Q: The target is the large polyvalent protein associated domain-containing protein from Desulfovibrio, possibly a single domain.

Target sequence: MEDANGIYYYPNPSLPQVRVYVRRAEDGTIEFRMWDAEHDEVWEKHGWISMDVVNAAIELFGTERGDNWHPEAIYDASVAEALLQDKERK

Starting nanobody, numbered sequentially: EVQLVESGGGLVQPGGSLRLSCAASGSTFSAFATAWYRQAPGKGRELVAGILTYRFISYADSVKGRFTISRDNAKNTLYLQMNSLRPEDTAVYYCAFLYPSEDGKSAKAYWGQGTLVTVSS

Predicted complex (target, then binder):
């Protein structure tokens, strides 16, 4: 999906008010930015974060921890790479 | 620098309840992740519960259904409500907050000093 803020996906399709925007930083790494229609301050307060920040959170939560969510299910590098590669093909 | 201070620990009988608090000197909303850990005597530190960003919550299987993590961003405080306590919940409980750097390229974790919870008859 794409809008004026850029390319994004829904980390949970049942919660379409939450989006994760993706970009490729100047160093070639993937970055993420969360947007929430009900909490618009999250865009400003958290900003763009790298996979290194996501990995730090993974260390806190573990990959098999949590029945509801884990960091890599929310900040999905495979989805982000696919979206960015599709855009960049043009 | 962010300082975290835990409180609310104590001695409680099995089946009892406690509410832990972690007061932060920095914004809880700005933390990318906030969590409670515990360390029982002679064991490693383990995750109890955590909040990713502001809304994505995870629990260790051993506490699921008994413990509830929450936070009050107006008071910059993270909470752990512990119900149906068992002797195996005896541990020093620590809070941890993870903050991204200004450029979003790295993160730094801050830890509290711990509060002791003892569950014993």
């Amino acid at each position: 999906m794409e809008d004026a803020n850029g390319i994004y996906y829904y980390p949970n399709p049942s919660l379409p008010q939450v989006r994760v925007y993706v970009r490729r930083a100047e160093d070639g790494t993937i970055e993420f930015r969360m947007w929430d229609a009900e909490h618009d301050e999250v865009w400003e307060k958290h900003g763009w974060i790298s996979m290194d920040v996501v990995n730090a959170a993974i260390e806190l939560f573990g990959t098999e921890r949590g029945d509801n969510w884990h960091p890599e299910a929310i900040y999905d590098a495979s989805v982000a790479e696919a979206l960015l590669q599709d855009k960049e093909r043009k | 620098e962010v300082q975290l201070v835990e409180s609310g620990g104590g001695l409680v009988q099995p089946g009892g309840s406690l509410r832990l608090s972690c007061a932060a000197s920095g914004s809880t909303f700005s933390a990318f992740a906030t969590a409670w850990y515990r360390q029982a005597p002679g064991k490693g530190r383990e995750l109890v519960a955590g909040i990713l960003t502001y809304r994505f919550i995870s629990y260790a299987d051993s506490v699921k259904g008994r413990f509830t993590i929450s936070r009050d961003n107006a008071k910059n405080t993270l909470y752990l409500q512990m119900n149906s306590l068992r002797p195996e919940d005896t541990a020093v409980y620590y809070c941890a907050f993870l903050y991204p750097s200004e450029d979003g390229k790295s993160a730094k974790a801050y830890w509290g000093q711990g509060t002791l919870v003892t569950v014993s008859s």

A: All structures and binding changes here are computed predictions, not measurements.

Q: What do the nanobody edits L98F and K105I do in CDR3?

A: The design ranks worse, so the start remains the current lead. Phe98 adds contact with target Leu60, but uncharged Ile105 cannot keep lysine's salt bridges to target Asp27 and Glu31. Either edit could be responsible.

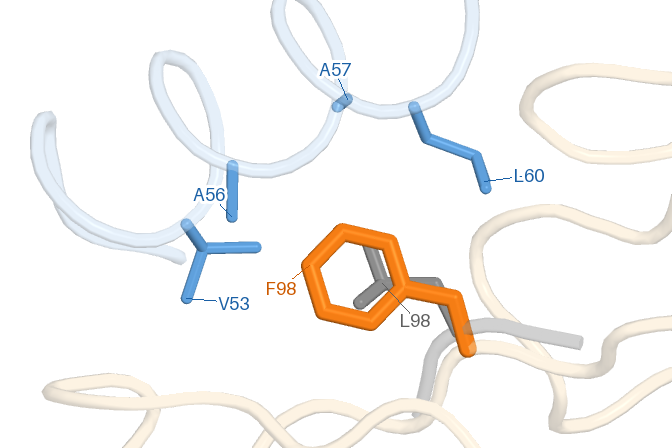
L98F beside target Ala56, Ala57 and Leu60, with the old side chain gray, the new one orange and target residues blue. Each close-up shows one of several predicted models, with close polar atoms joined by dashes; the text goes by what most predictions agree on, which may be fewer bonds.

Q: How does Y59F in CDR2 fare?

A: It is predicted to be harmless, but is not kept. Tyrosine only grazes target Arg65, and phenylalanine target Asp67, suggesting that the hydroxyl contributes little.

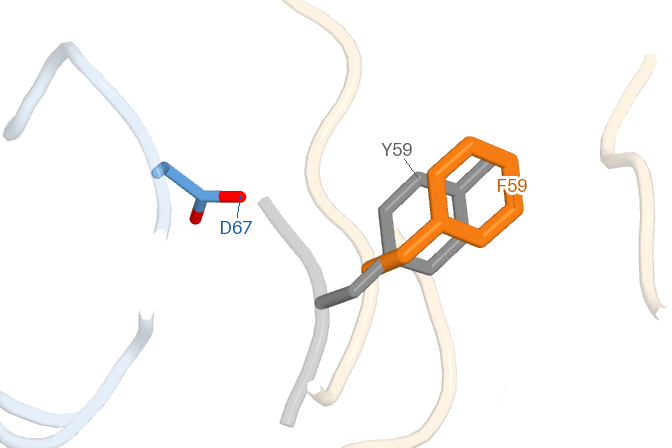
Y59F with target Asp67.

Q: What about F56I, Y59K and S106F?

A: The ranking hardly moves, and the current lead stays. Ile56 loses the ring's packing against target Met34, Trp69 and Ile74, while binder positions 59 and 106 remain peripheral. New CDR1 contacts with target His46 may compensate.

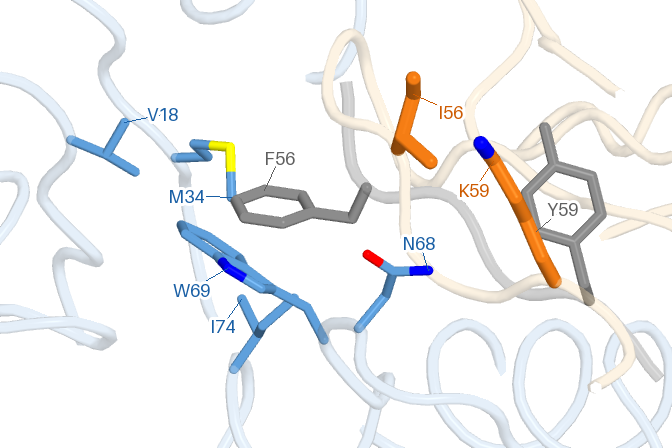
F56I and Y59K with target Met34, Trp69 and Ile74.

Q: And F29S with F32Y, in CDR1?

A: The modelled interface improves, making this the current lead. Little Ser29 gives up packing against target Glu41, Val42 and Lys45, while Tyr32 meets target His46 and hydrogen-bonds to Tyr75. The backbone bond to target His46 passes from binder position 29 to Ala31, so the loop may settle better, though neither edit is tested alone.

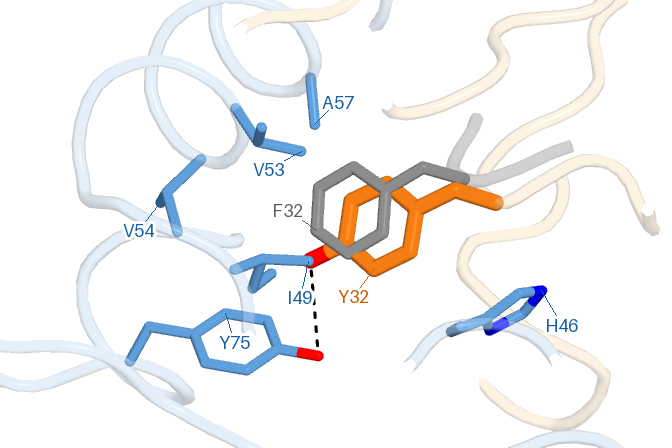
F32Y among target His46, Ile49, Val53 and Tyr75.

Q: What follows from I57R in CDR2?

A: It is predicted to be tolerated, without being adopted. Both residues hydrogen-bond to target Trp69 through their backbone, which plausibly makes the side chain secondary.

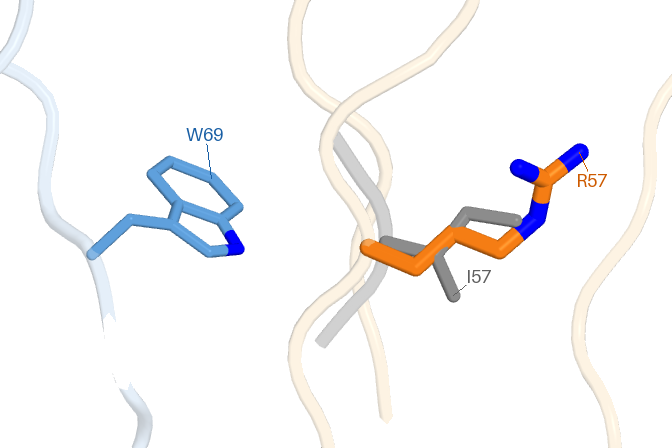
I57R beside target Trp69.

Q: How do Y32W and G104E compare?

A: They are predicted to diminish binding and are dropped. Trp32 retains tyrosine's contacts. In CDR3, Glu104 forms a salt bridge with target Arg23 but approaches target Glu31, which loses its bridge to binder Lys105. Charge repulsion or tryptophan's bulk could be the cost.

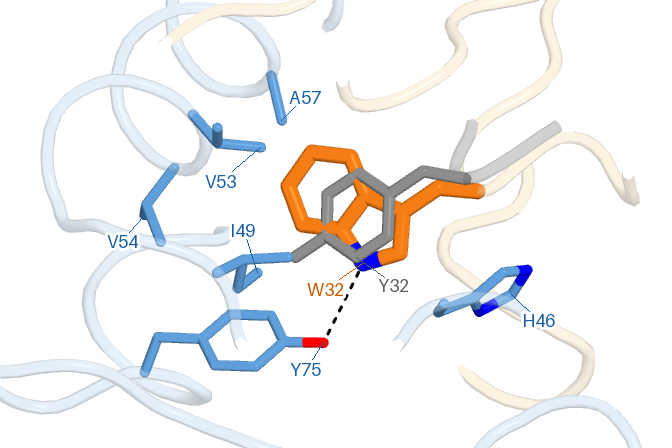
Y32W among target His46, Ile49, Ala57 and Tyr75.

Q: What does Y54R do alone?

A: It is predicted to boost binding and joins the current lead. In CDR2, tyrosine lies against target His39, Glu41 and Val42; arginine keeps the His39 contact and forms a salt bridge with Glu41. Positive charge probably suits this acidic patch. The gain comes even though binder Lys105 loses its salt bridges.

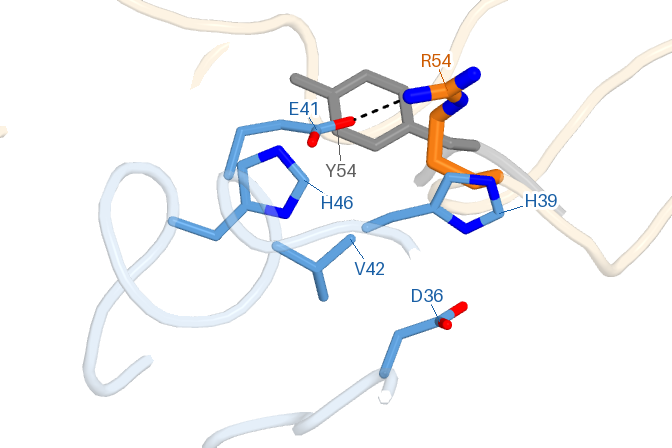
Y54R with target His39, Glu41 and Val42.

Q: What happens with Y32L, F56Y and S58T?

A: This trial ranks better, and all three carry forward. Leu32 keeps only the packing against target His46. Tyr56 still covers target Met34, Trp69 and Ile74, and Thr58, like serine, hydrogen-bonds to target Asp67 and touches Trp69. These contacts do not readily explain the gain.

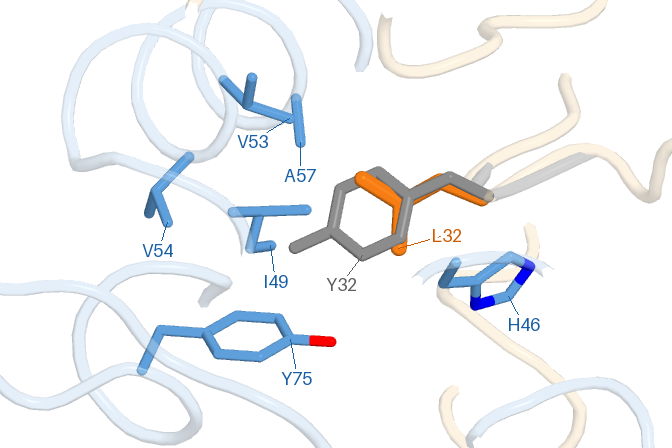
Y32L with target His46, Ile49, Val53 and Tyr75.

Q: And S29W, R54Q and R55I?

A: The modelled interface deteriorates, so the current lead stands. Trp29, like serine, merely brushes target Lys45. Gln54 replaces the salt bridge to target Glu41 with a hydrogen bond, and Ile55 forfeits bridges to target Asp36 and Glu38, plus packing on Leu15 and Val18. Removing both positive charges is a likely cause.

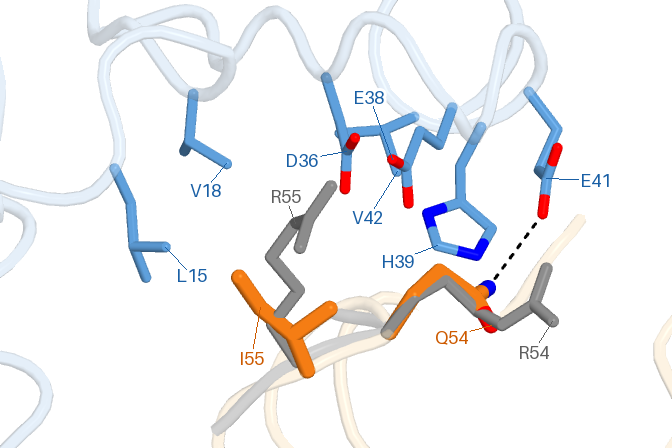
R55I and R54Q with target Asp36, Glu38 and Glu41.

Q: What comes of A35S with A107P?

A: The pair ranks about level and is left behind. Pro107 extends alanine's contact with target Val53 to Asp52 and Ala56, while polar Ser35 largely loses target Leu60. The effects may cancel.

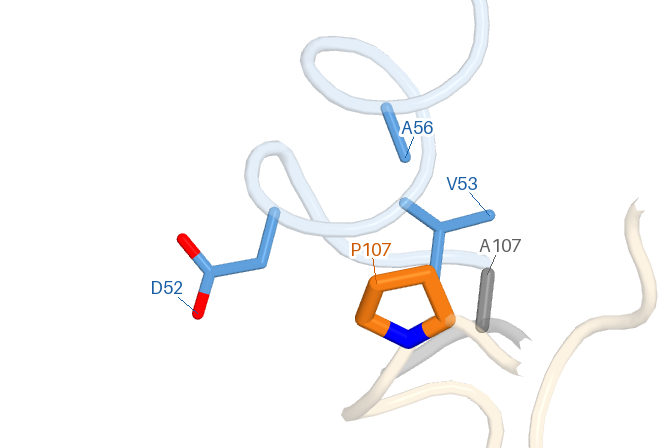
A107P beside target Asp52, Val53 and Ala56.

Q: How about L32N, R54Y and I57M?

A: Together they are predicted to be harmful, and none is kept. Polar Asn32 loosens contact with target His46, Tyr54 trades the salt bridge to target Glu41 for packing, and Met57 preserves the backbone bond to target Trp69. The earlier Y54R result suggests that losing arginine contributes.

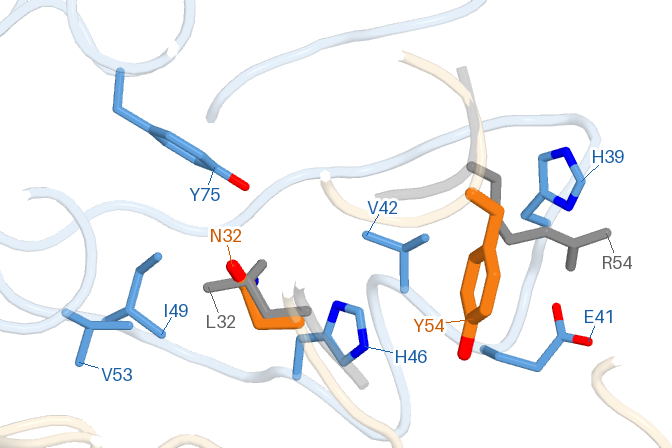
R54Y and L32N with target His39, Glu41 and His46.

Q: What is the effect of R54L and Y56G?

A: The design ranks far worse and is discarded. Leu54 touches target His39 and Val42 but cannot pair with Glu41's charge. Gly56 has no ring to cover target Met34, Trp69 and Ile74, and binder Ile57 loses its backbone bond to that tryptophan. Glycine's flexibility may further unsettle CDR2.

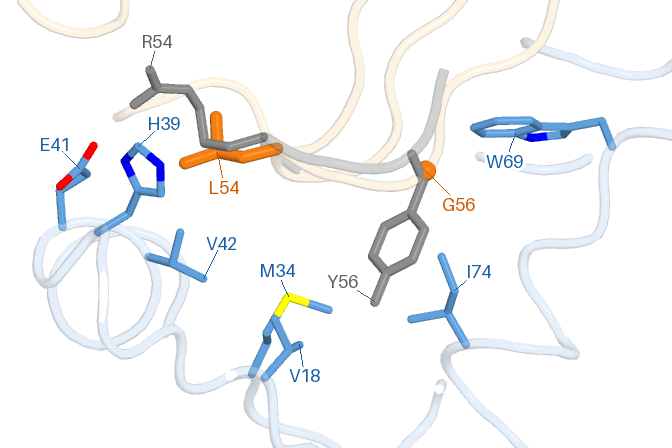
R54L and Y56G with target Met34, Glu41, Trp69 and Ile74.

Q: Where do G50L, I51T and T58V lead?

A: These CDR2 edits are predicted to be damaging and are not retained. Leu50 gains packing against target Leu60 and Phe61, but binder Ala33 and Leu52 lose that phenylalanine, suggesting crowding. Thr51 loses an already marginal contact, and Val58 lacks the hydroxyl for bonding to target Asp67.

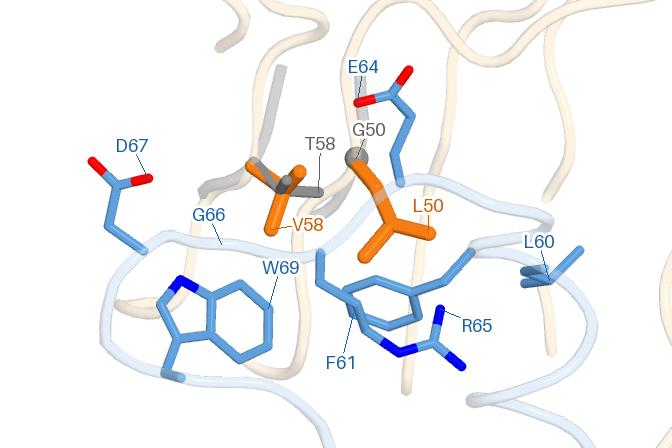
T58V and G50L with target Leu60, Phe61, Asp67 and Trp69.

Q: What about L98F, P100R and S106F in CDR3?

A: They rank far worse, leaving the current lead in place. Beforehand, Leu98 rests on target Ala56 and Ala57, and Pro100 on target His46 and Ile49. Afterwards, the nanobody cannot be placed reliably, so new contacts are unknown. Losing proline's rigidity is one suspect, since the other edits appear earlier without such a collapse.

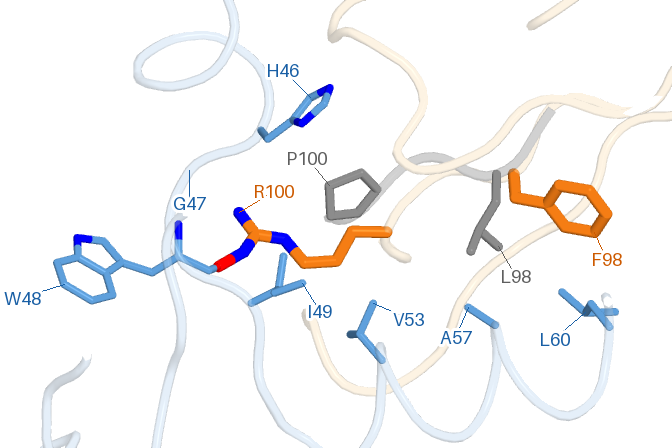
P100R and L98F with target His46, Ile49 and Ala57.

Q: How does S29N do?

A: It is predicted to be harmless, though serine stays. Either side chain only skims target Lys45.

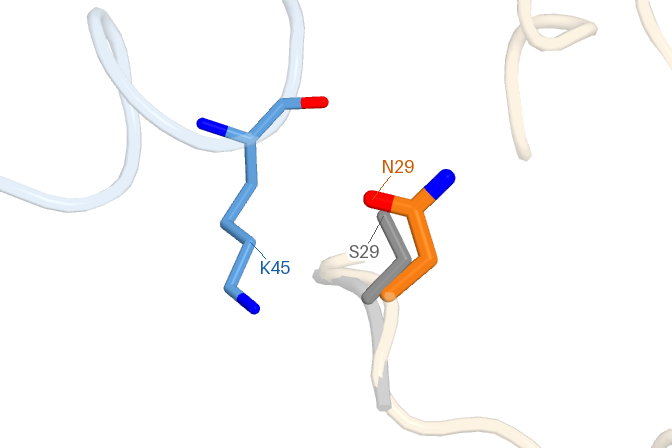
S29N beside target Lys45.

Q: And L32M with S106Y?

A: The ranking is essentially unchanged, and neither is adopted. Met32 reaches beyond target His46 to Ile49, Val53 and Tyr75, while Tyr106, like serine, remains at the fringe. The extra contacts bring no evident advantage.

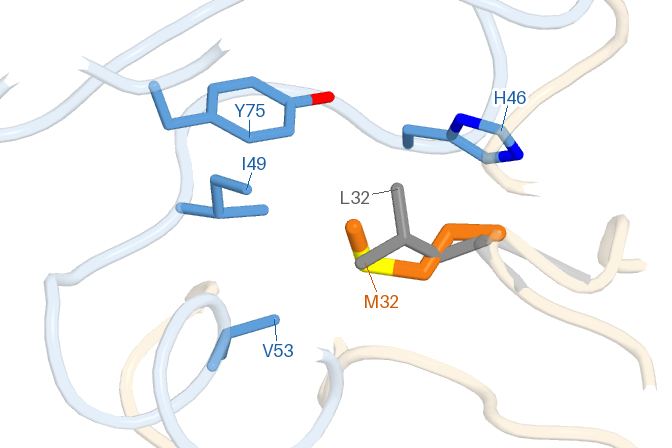
L32M among target His46, Ile49, Val53 and Tyr75.

Q: Which design is best overall?

A: The one carrying F29S, F32L, Y54R, F56Y and S58T ranks far better than the start, with a confidently predicted interface.

Its sequence: EVQLVESGGGLVQPGGSLRLSCAASGSTSSALATAWYRQAPGKGRELVAGILTRRYITYADSVKGRFTISRDNAKNTLYLQMNSLRPEDTAVYYCAFLYPSEDGKSAKAYWGQGTLVTVSS

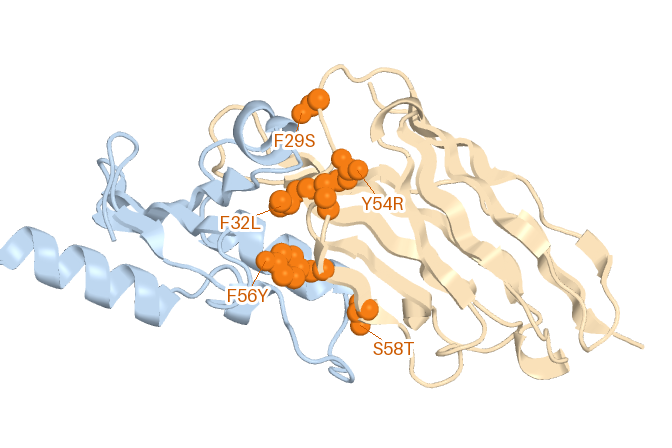
The final complex, with the target pale blue, the binder pale orange and side chains that differ from the start as orange spheres.

Q: What does this target want from a binder?

A: The predictions favor arginines at binder positions 54 and 55, facing target Asp36, Glu38 and Glu41; only Arg54's benefit is isolated. An aromatic residue at binder position 56 suits target Met34, Trp69 and Ile74, although isoleucine is tolerated in one combination, and a hydroxyl at binder position 58 reaches target Asp67.

Hydrophobic packing appears to supply much of the rest: binder Tyr37, Leu47 and Leu52 around target Leu60 and Phe61, Leu98 against target Ala56 and Ala57, and Pro100 against target His46 and Ile49. Binder position 32 accepts leucine or methionine, position 29 accepts small polar residues, and Gly104 bonds through its backbone to target Ser50.

On the less certain evidence of combined edits, the predictions disfavor removing the arginines, putting glycine at binder position 56, adding bulk at 50, placing an acid at 104, or swapping Pro100 for arginine.